# Side-chain swaps in a minibinder against a bacterial ligase

The target is UDP-N-acetylmuramoyl-L-alanyl-D-glutamate--2,6-diaminopimelate ligase from Gammaproteobacteria, possibly a single domain of it.

Target sequence: MRAHGSVQRAGKPTVVVDYAHTPDALEKALQAARLHCVGKLWCVFGCGGDRDKGKRPLMGAIAEEFSDIVVVTDDNPRTEEPRAIINDILAGMVDAGHVKVMEGRAEAVTNAIMQAKENDVVLLAGKGHEDYQIVGNRRLDYSDRITAARLLGVVA

Starting binder, the first baseline: MLVELSEKLKKFIKALFGDGDAEITVVPNDDGEVDPELYDIREIYGENEVDGKLYEYLVFRDKKTKKIYVKAKEIKQ

Predicted structure:
Amino acid sequence: MRAHGSVQRAGKPTVVVDYAHTPDALEKALQAARLHCVGKLWCVFGCGGDRDKGKRPLMGAIAEEFSDIVVVTDDNPRTEEPRAIINDILAGMVDAGHVKVMEGRAEAVTNAIMQAKENDVVLLAGKGHEDYQIVGNRRLDYSDRITAARLLGVVA
Amino acid sequence: MLVELSEKLKKFIKALFGDGDAEITVVPNDDGEVDPELYDIREIYGENEVDGKLYEYLVFRDKKTKKIYVKAKEIKQ
């Protein structure tokens, strides 16, 4: 039987929602987050489909260099296959085998926030205050902000 | 009452906007919606070291003046 005194709740990480979607913006956001971060710095991001493909490997390289844990996921895939976008991002990394790949942004964000420790910082990059994802020609309801608030708060 | 931001958090906010000299003003939560055409917006969720409470910080920088404003809302656990 497990003894109980009190089960201490693990503290919660700091979560940052940022619209950084260029290599320069992502690097600056990660450098800023590192200054605040005592534990592990998580970077959760993807790239938009039907948009500049050339930045994708650069975004991957920046995330790998400036983060401790990288989670590559969907942003707005639009008409592209989400896996193709993710593969372009991974192509810029030296050790893509240690990167977490999670198609499905809600699941990726949930995984990162729930695994992160109280001294960690989780950067959710690319969507900012957007409350949708564009898949094909449809806008689906999704918000990084709402997801983070619910995971961190009792009533969110 | 307005939340007191730790010096660590202020430094983090300034770094997010790339302006270590930025002026930060905490404003009441009852302000209206923040217009993304006028402000650069970031959101931070975390514990405030000053009071030990968990907050949602809506951080917004005026694109014209570069002044930074913060609305802090306690997340009840």

Every structure here is a computed model, and every binding outcome is a prediction rather than a measurement.

## 1. p.Leu16Met and p.Leu54Glu

This mutant is modeled with p.Leu16Met and p.Leu54Glu, which appear to impair binding. Leu16, in the binder's first helix, rests against target Val16 and Ala32, whereas methionine only grazes these and Asp18. In the third strand, position 54 trades contact with target Leu152 for a salt bridge to target Lys12. Weaker hydrophobic packing at either site could be responsible.

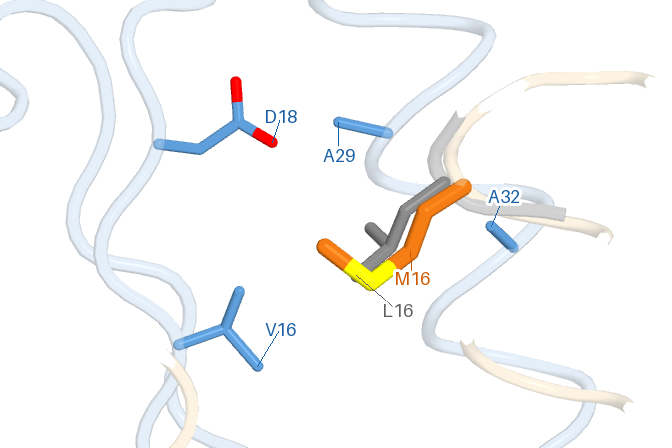
The p.Leu16Met swap near target Val16, Asp18 and Ala32, with the old side chain gray, the new one orange and target residues blue. Only one of the repeated predictions is pictured each time, with dashes for its possible hydrogen bonds; the text counts only contacts that most of the models share.

## 2. p.Phe12Tyr and p.Pro36Arg

The form carrying p.Phe12Tyr and p.Pro36Arg is predicted to perform far worse than the baseline. Helical Phe12 normally nestles among target Val16, Ala32, Ala33 and His36, while loop residue Pro36 meets target His129. The mutant cannot be placed reliably. A buried hydroxyl or a more flexible, charged loop might be the cause.

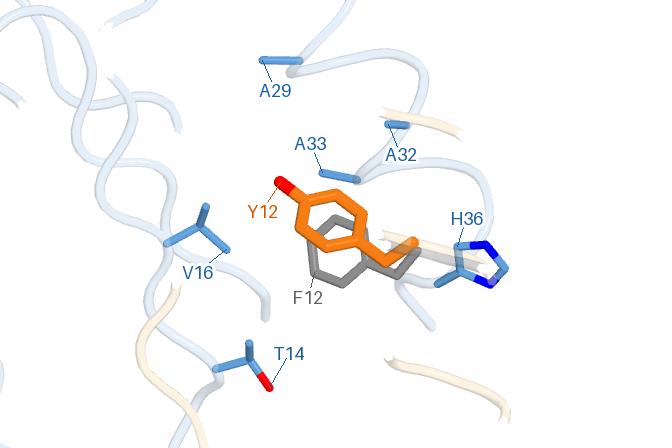
The p.Phe12Tyr swap with target Val16, Ala32, Ala33 and His36.

## 3. p.Leu16His

In the model, p.Leu16His appears to impair binding severely. No dependable complex emerges, so new contacts are unknown. Histidine's polar ring probably suits target Val16 and Ala32 poorly, since neither side chain can hydrogen-bond to it.

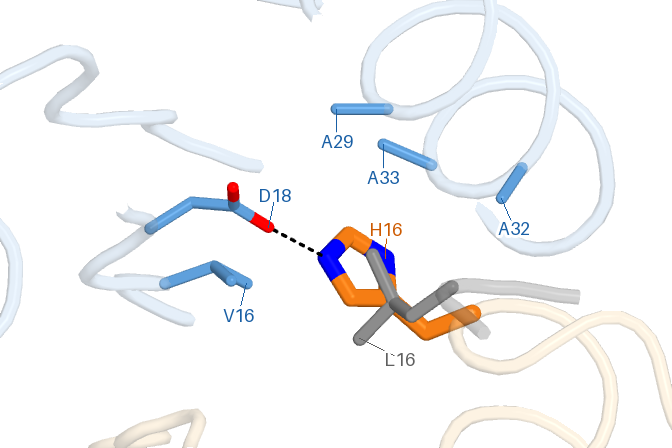
The p.Leu16His swap near target Val16, Ala29 and Ala32.

## 4. p.Lys8His

With p.Lys8His in place, the binder is predicted to underperform the baseline. Lys8, in the first helix, lies against target His36. Histidine keeps that contact and adds a hydrogen bond to the same residue's backbone. These contacts do not explain the decline.

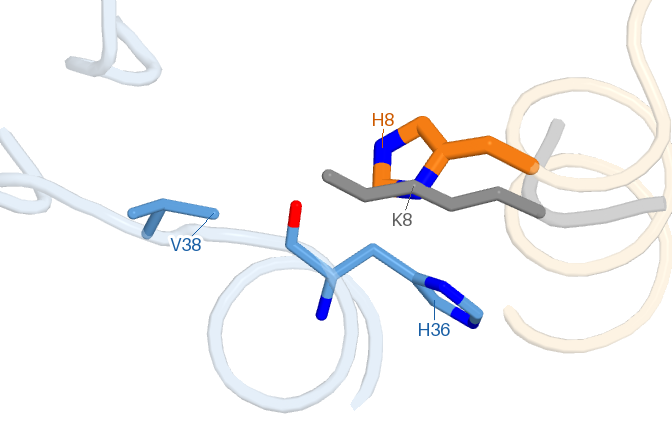
The p.Lys8His swap beside target His36 and Val38.

## 5. p.Lys8Met and p.Tyr45Glu

If p.Lys8Met and p.Tyr45Glu are introduced, the target is expected to find the binder a much looser partner. The arrangement of the complex becomes uncertain. Tyr45, in the binder's second strand, pairs backbones with target Val15 and covers Val15, Ala148, Ala149 and Leu152. A charge on that greasy patch is a plausible culprit, though replacing Lys8 beside target His36 may contribute.

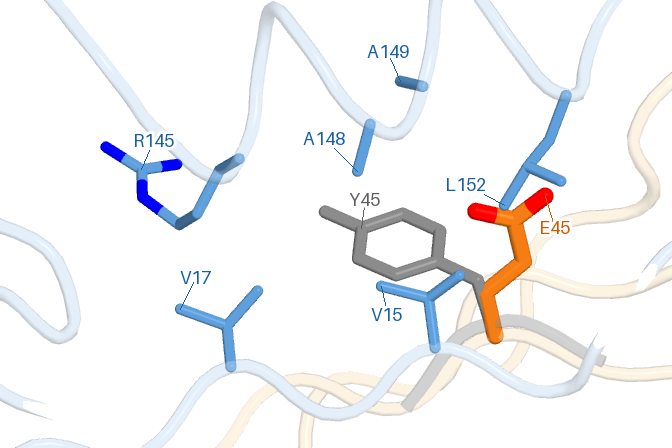
The p.Tyr45Glu swap, laid onto the earlier design's pose, with target Val15, Ala148, Ala149 and Leu152.

## 6. p.Phe12Ala and p.Lys76Arg

Modeled together, p.Phe12Ala and p.Lys76Arg appear to weaken binding greatly. The mutant finds no convincing position on the target. Alanine removes the ring that fills the space between target Val16 and the helix bearing Ala32. That seems more consequential than changing Lys76, a loop residue that merely brushes target Gly153 and Val154.

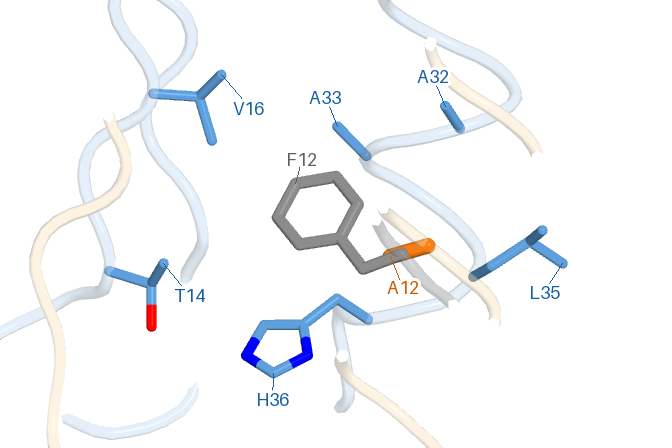
The p.Phe12Ala swap with target Val16, Ala32, Ala33 and His36.

## 7. p.Lys76Arg

Alone, p.Lys76Arg is predicted to perform on a par with the baseline. Arginine makes no lasting target contact. Elsewhere, binder Lys11 replaces Lys8 against target His36, and Tyr45 leans on target Arg145. This neutral result points to p.Phe12Ala as the damaging swap in the previous mutant.

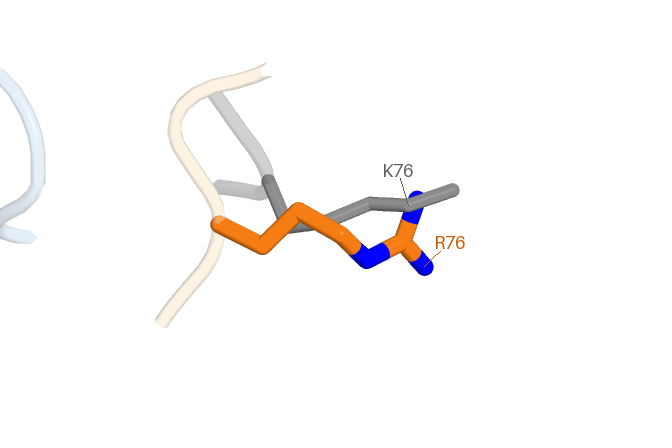
The p.Lys76Arg swap, with no target residue close enough to draw.

## 8. p.Leu16Asn

The p.Leu16Asn swap appears to cut predicted binding sharply. As with histidine, the model offers no trustworthy complex. Asparagine is near leucine in size, suggesting that the surface at target Val16 and Ala32 needs nonpolar character as well as a suitable volume.

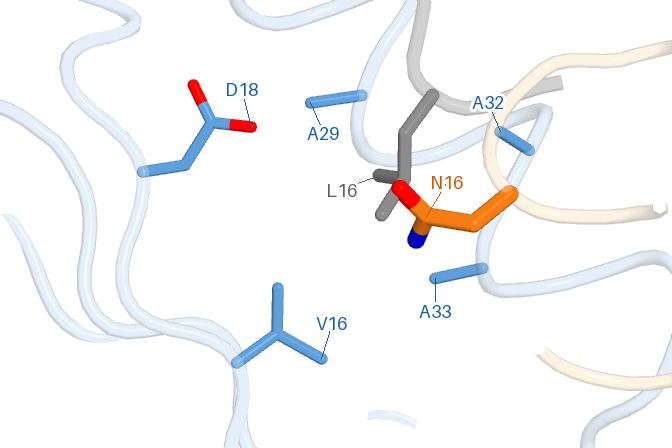
The p.Leu16Asn swap near target Val16, Ala29 and Ala32.

## 9. p.Arg42Glu

With p.Arg42Glu, the binder is expected to roughly match the baseline. Arg42, in the second strand, forms a salt bridge with target Asp18. Glutamate still touches Asp18 but puts like charges together, and binder Glu47 also comes near target Glu118. The contacts do not explain this tolerance, though solvent may screen the charges.

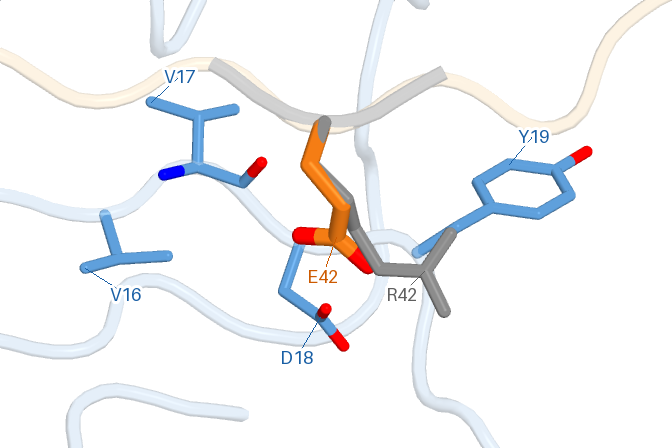
The p.Arg42Glu swap beside target Val17, Asp18 and Tyr19.

## 10. p.Pro36Leu and p.Glu43Lys

Given p.Pro36Leu and p.Glu43Lys, the binder is predicted to be a looser partner. Leucine preserves the loop's contact with target His129. In the second strand, Lys43 keeps the backbone hydrogen bond to target Val17, but the salt bridge with target Arg145 becomes a meeting of positive charges. Repulsion is a reasonable explanation, although neither swap is tested alone.

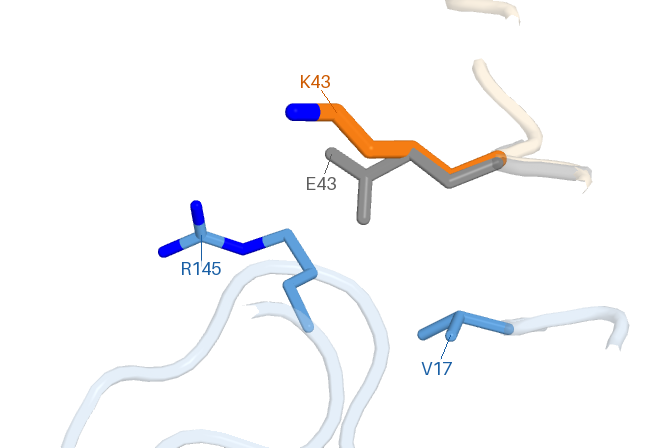
The p.Glu43Lys swap with target Val17 and Arg145.

## 11. p.Leu16Lys and p.Lys76Glu

Here the model carries p.Leu16Lys and p.Lys76Glu, and binding appears heavily impaired. No credible binding arrangement results. Lysine brings a charge toward target Val16 and Ala32, where polar replacements have already fared badly. Position 16 is therefore the likelier cause, but the charge reversal at peripheral position 76 cannot be excluded.

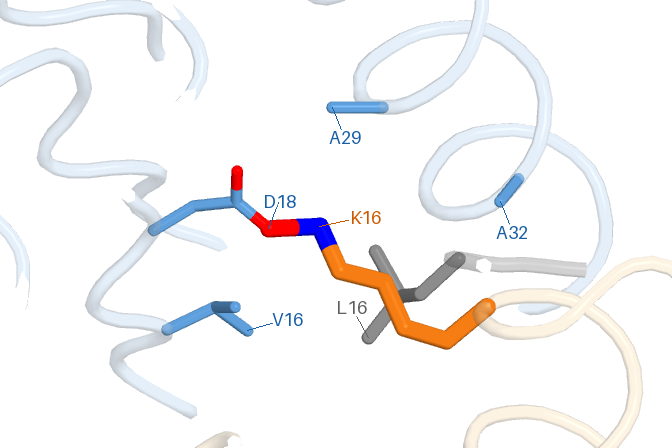
The p.Leu16Lys swap near target Val16, Asp18 and Ala32.

## 12. p.Lys8Ala and p.Phe12Trp

The form with p.Lys8Ala and p.Phe12Trp is computed to perform far worse than the baseline. Tryptophan keeps phenylalanine's contacts, reaches target Thr14 and Val121, and hydrogen-bonds to the backbone of target Ala32. However, Ala8 scarcely reaches target His36, and binder Leu54 leaves target Leu152. The larger ring may nudge the binder out of position, or the shortened residue 8 may matter.

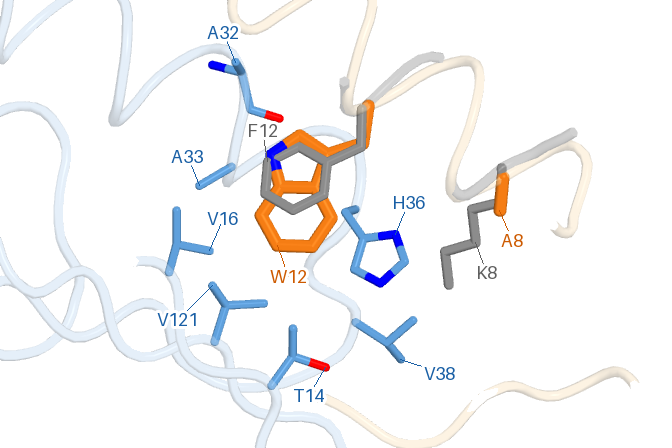
The p.Lys8Ala and p.Phe12Trp swaps with target Thr14, Ala32, His36 and Val121.

## 13. p.Phe12Val

The p.Phe12Val swap appears to impair modeled binding drastically. The binder's placement is again unresolved. Valine is hydrophobic but probably too short to span target Val16, Ala32, Ala33 and His36, and its branching suits helices poorly. Shape seems to matter here alongside greasiness.

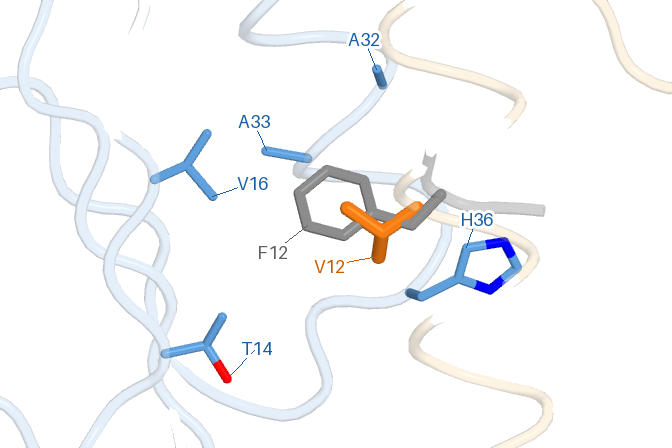
The p.Phe12Val swap with target Val16, Ala32, Ala33 and His36.

## 14. p.Glu43Leu and p.Tyr45Phe

With p.Glu43Leu and p.Tyr45Phe in place, the binder is predicted to outbind the baseline. Leu43 gives up the salt bridge to target Arg145 but lies against both that residue and Val17. Phe45 loses tyrosine's hydrogen bond to the Arg145 backbone, keeps the hydrophobic patch covered and presses against Arg145 itself. Both retain their backbone pairing.

Elsewhere, binder Glu56 meets target Arg145, while binder Ile44 loses target Val16. Better nonpolar packing may explain the gain, which cannot be assigned to either swap. Both carry forward as the new baseline.

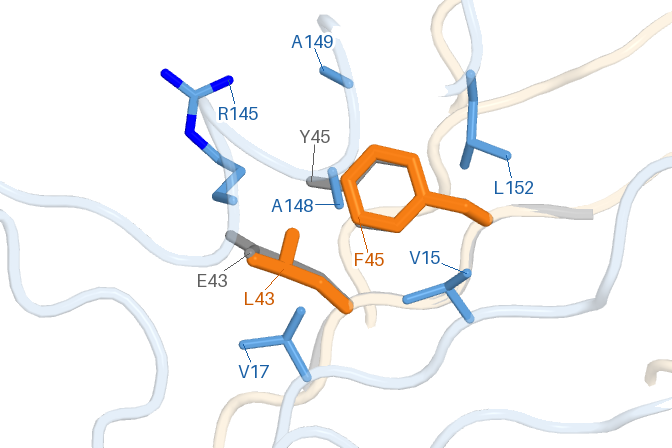
The p.Glu43Leu and p.Tyr45Phe swaps with target Val15, Val17, Arg145 and Leu152.

## 15. p.Leu16Phe

If p.Leu16Phe is added, the target is expected to find the binder a looser partner. In this baseline, Leu16 touches target Ala32. Phenylalanine also reaches Val16, Ala29 and Ala33, and binder Phe12 now meets target Thr14. The wider contact does not account for the loss, though the ring may crowd the site.

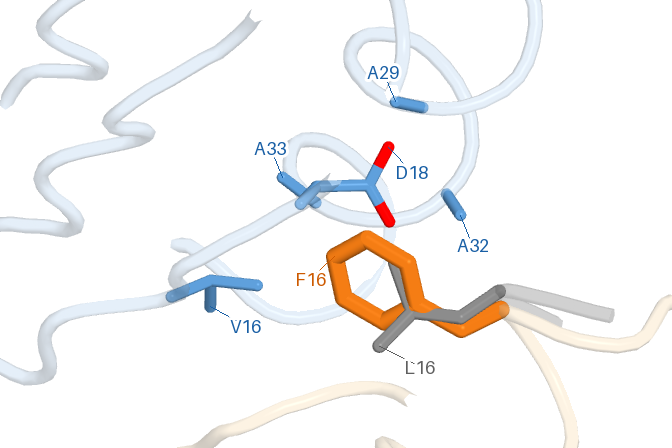
The p.Leu16Phe swap with target Val16, Ala29, Ala32 and Ala33.

## 16. p.Gly46Glu

What is modeled here is p.Gly46Glu, and it appears to enhance binding. Gly46, in the second strand, has no persistent target contact. Glutamate settles against target Thr14 and hydrogen-bonds to both Thr14 and His36. It probably helps by engaging these polar partners, and it may also steady the strand. The swap joins the baseline.

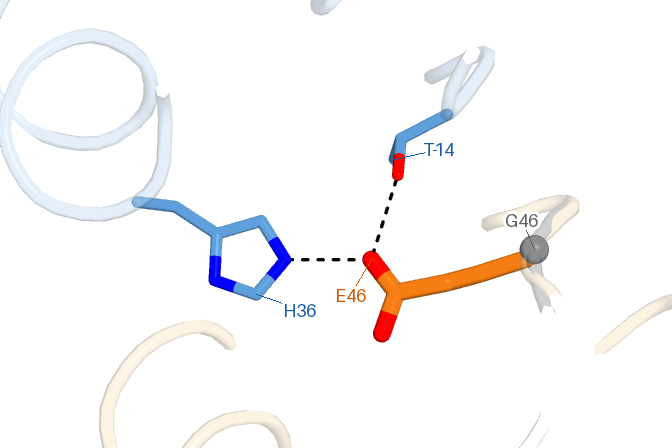
The p.Gly46Glu swap with target Thr14 and His36.

## 17. p.Leu43Tyr and p.Phe45Ile

The form bearing p.Leu43Tyr and p.Phe45Ile is predicted to perform about as well as the baseline. Tyr43 keeps leucine's contacts and extends to target His129. Ile45 retains backbone pairing and target Ala148, Ala149 and Leu152, but loses side-chain contact with Val15 and Arg145. Binder Leu16 regains target Val16. Gains and losses may cancel, and neither swap is kept.

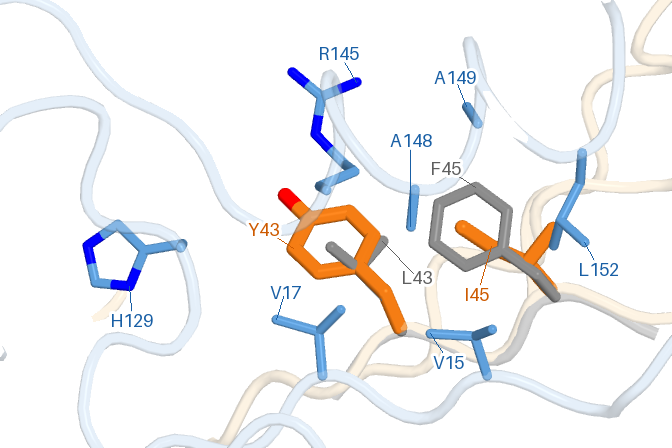
The p.Leu43Tyr and p.Phe45Ile swaps with target Val17, His129, Arg145 and Leu152.

## The best design

Mutant 16 is the overall best, combining p.Glu43Leu, p.Tyr45Phe and p.Gly46Glu. It is predicted to bind far better than the starting binder, and its interface is modeled with confidence.

Final sequence: MLVELSEKLKKFIKALFGDGDAEITVVPNDDGEVDPELYDIRLIFEENEVDGKLYEYLVFRDKKTKKIYVKAKEIKQ

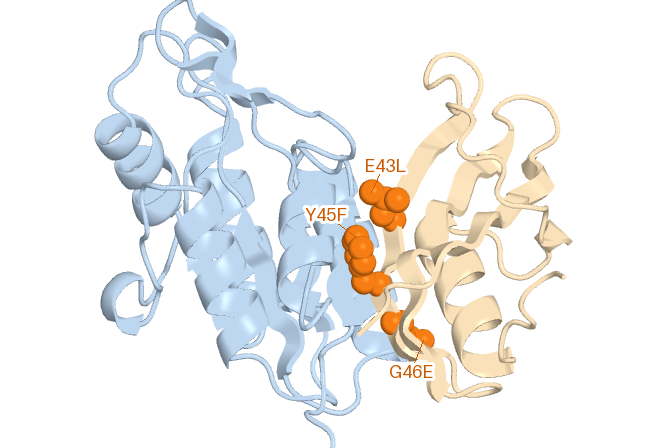
The whole final complex, with the target pale blue, the binder pale orange and side chains that differ from the start as orange spheres.

## What this target wants

On the binder's first helix, the predictions favor phenylalanine at 12, among target Val16, Ala32, Ala33 and His36, and leucine at 16, against target Ala32. Every mutant altering either position fares worse. Avoid small residues at 12 and polar ones at 16, and do not assume that larger rings help. Lysine remains the preferred choice at 8.

On the second strand, the models favor backbone pairing with target Val15 and Val17, with hydrophobic side chains at binder positions 43 and 45. Leucine with phenylalanine does well, as does tyrosine with isoleucine. Glutamate at 46 supplies hydrogen bonds to target Thr14 and His36. Positive charge at 43 and negative charge at 45 look unfavorable, although both are seen only in paired swaps.

Binder positions 42 and 76 appear more forgiving. Overall, the predictions favor a closely fitted nonpolar core with well-placed polar partners beside it, over simply adding contacts or salt bridges.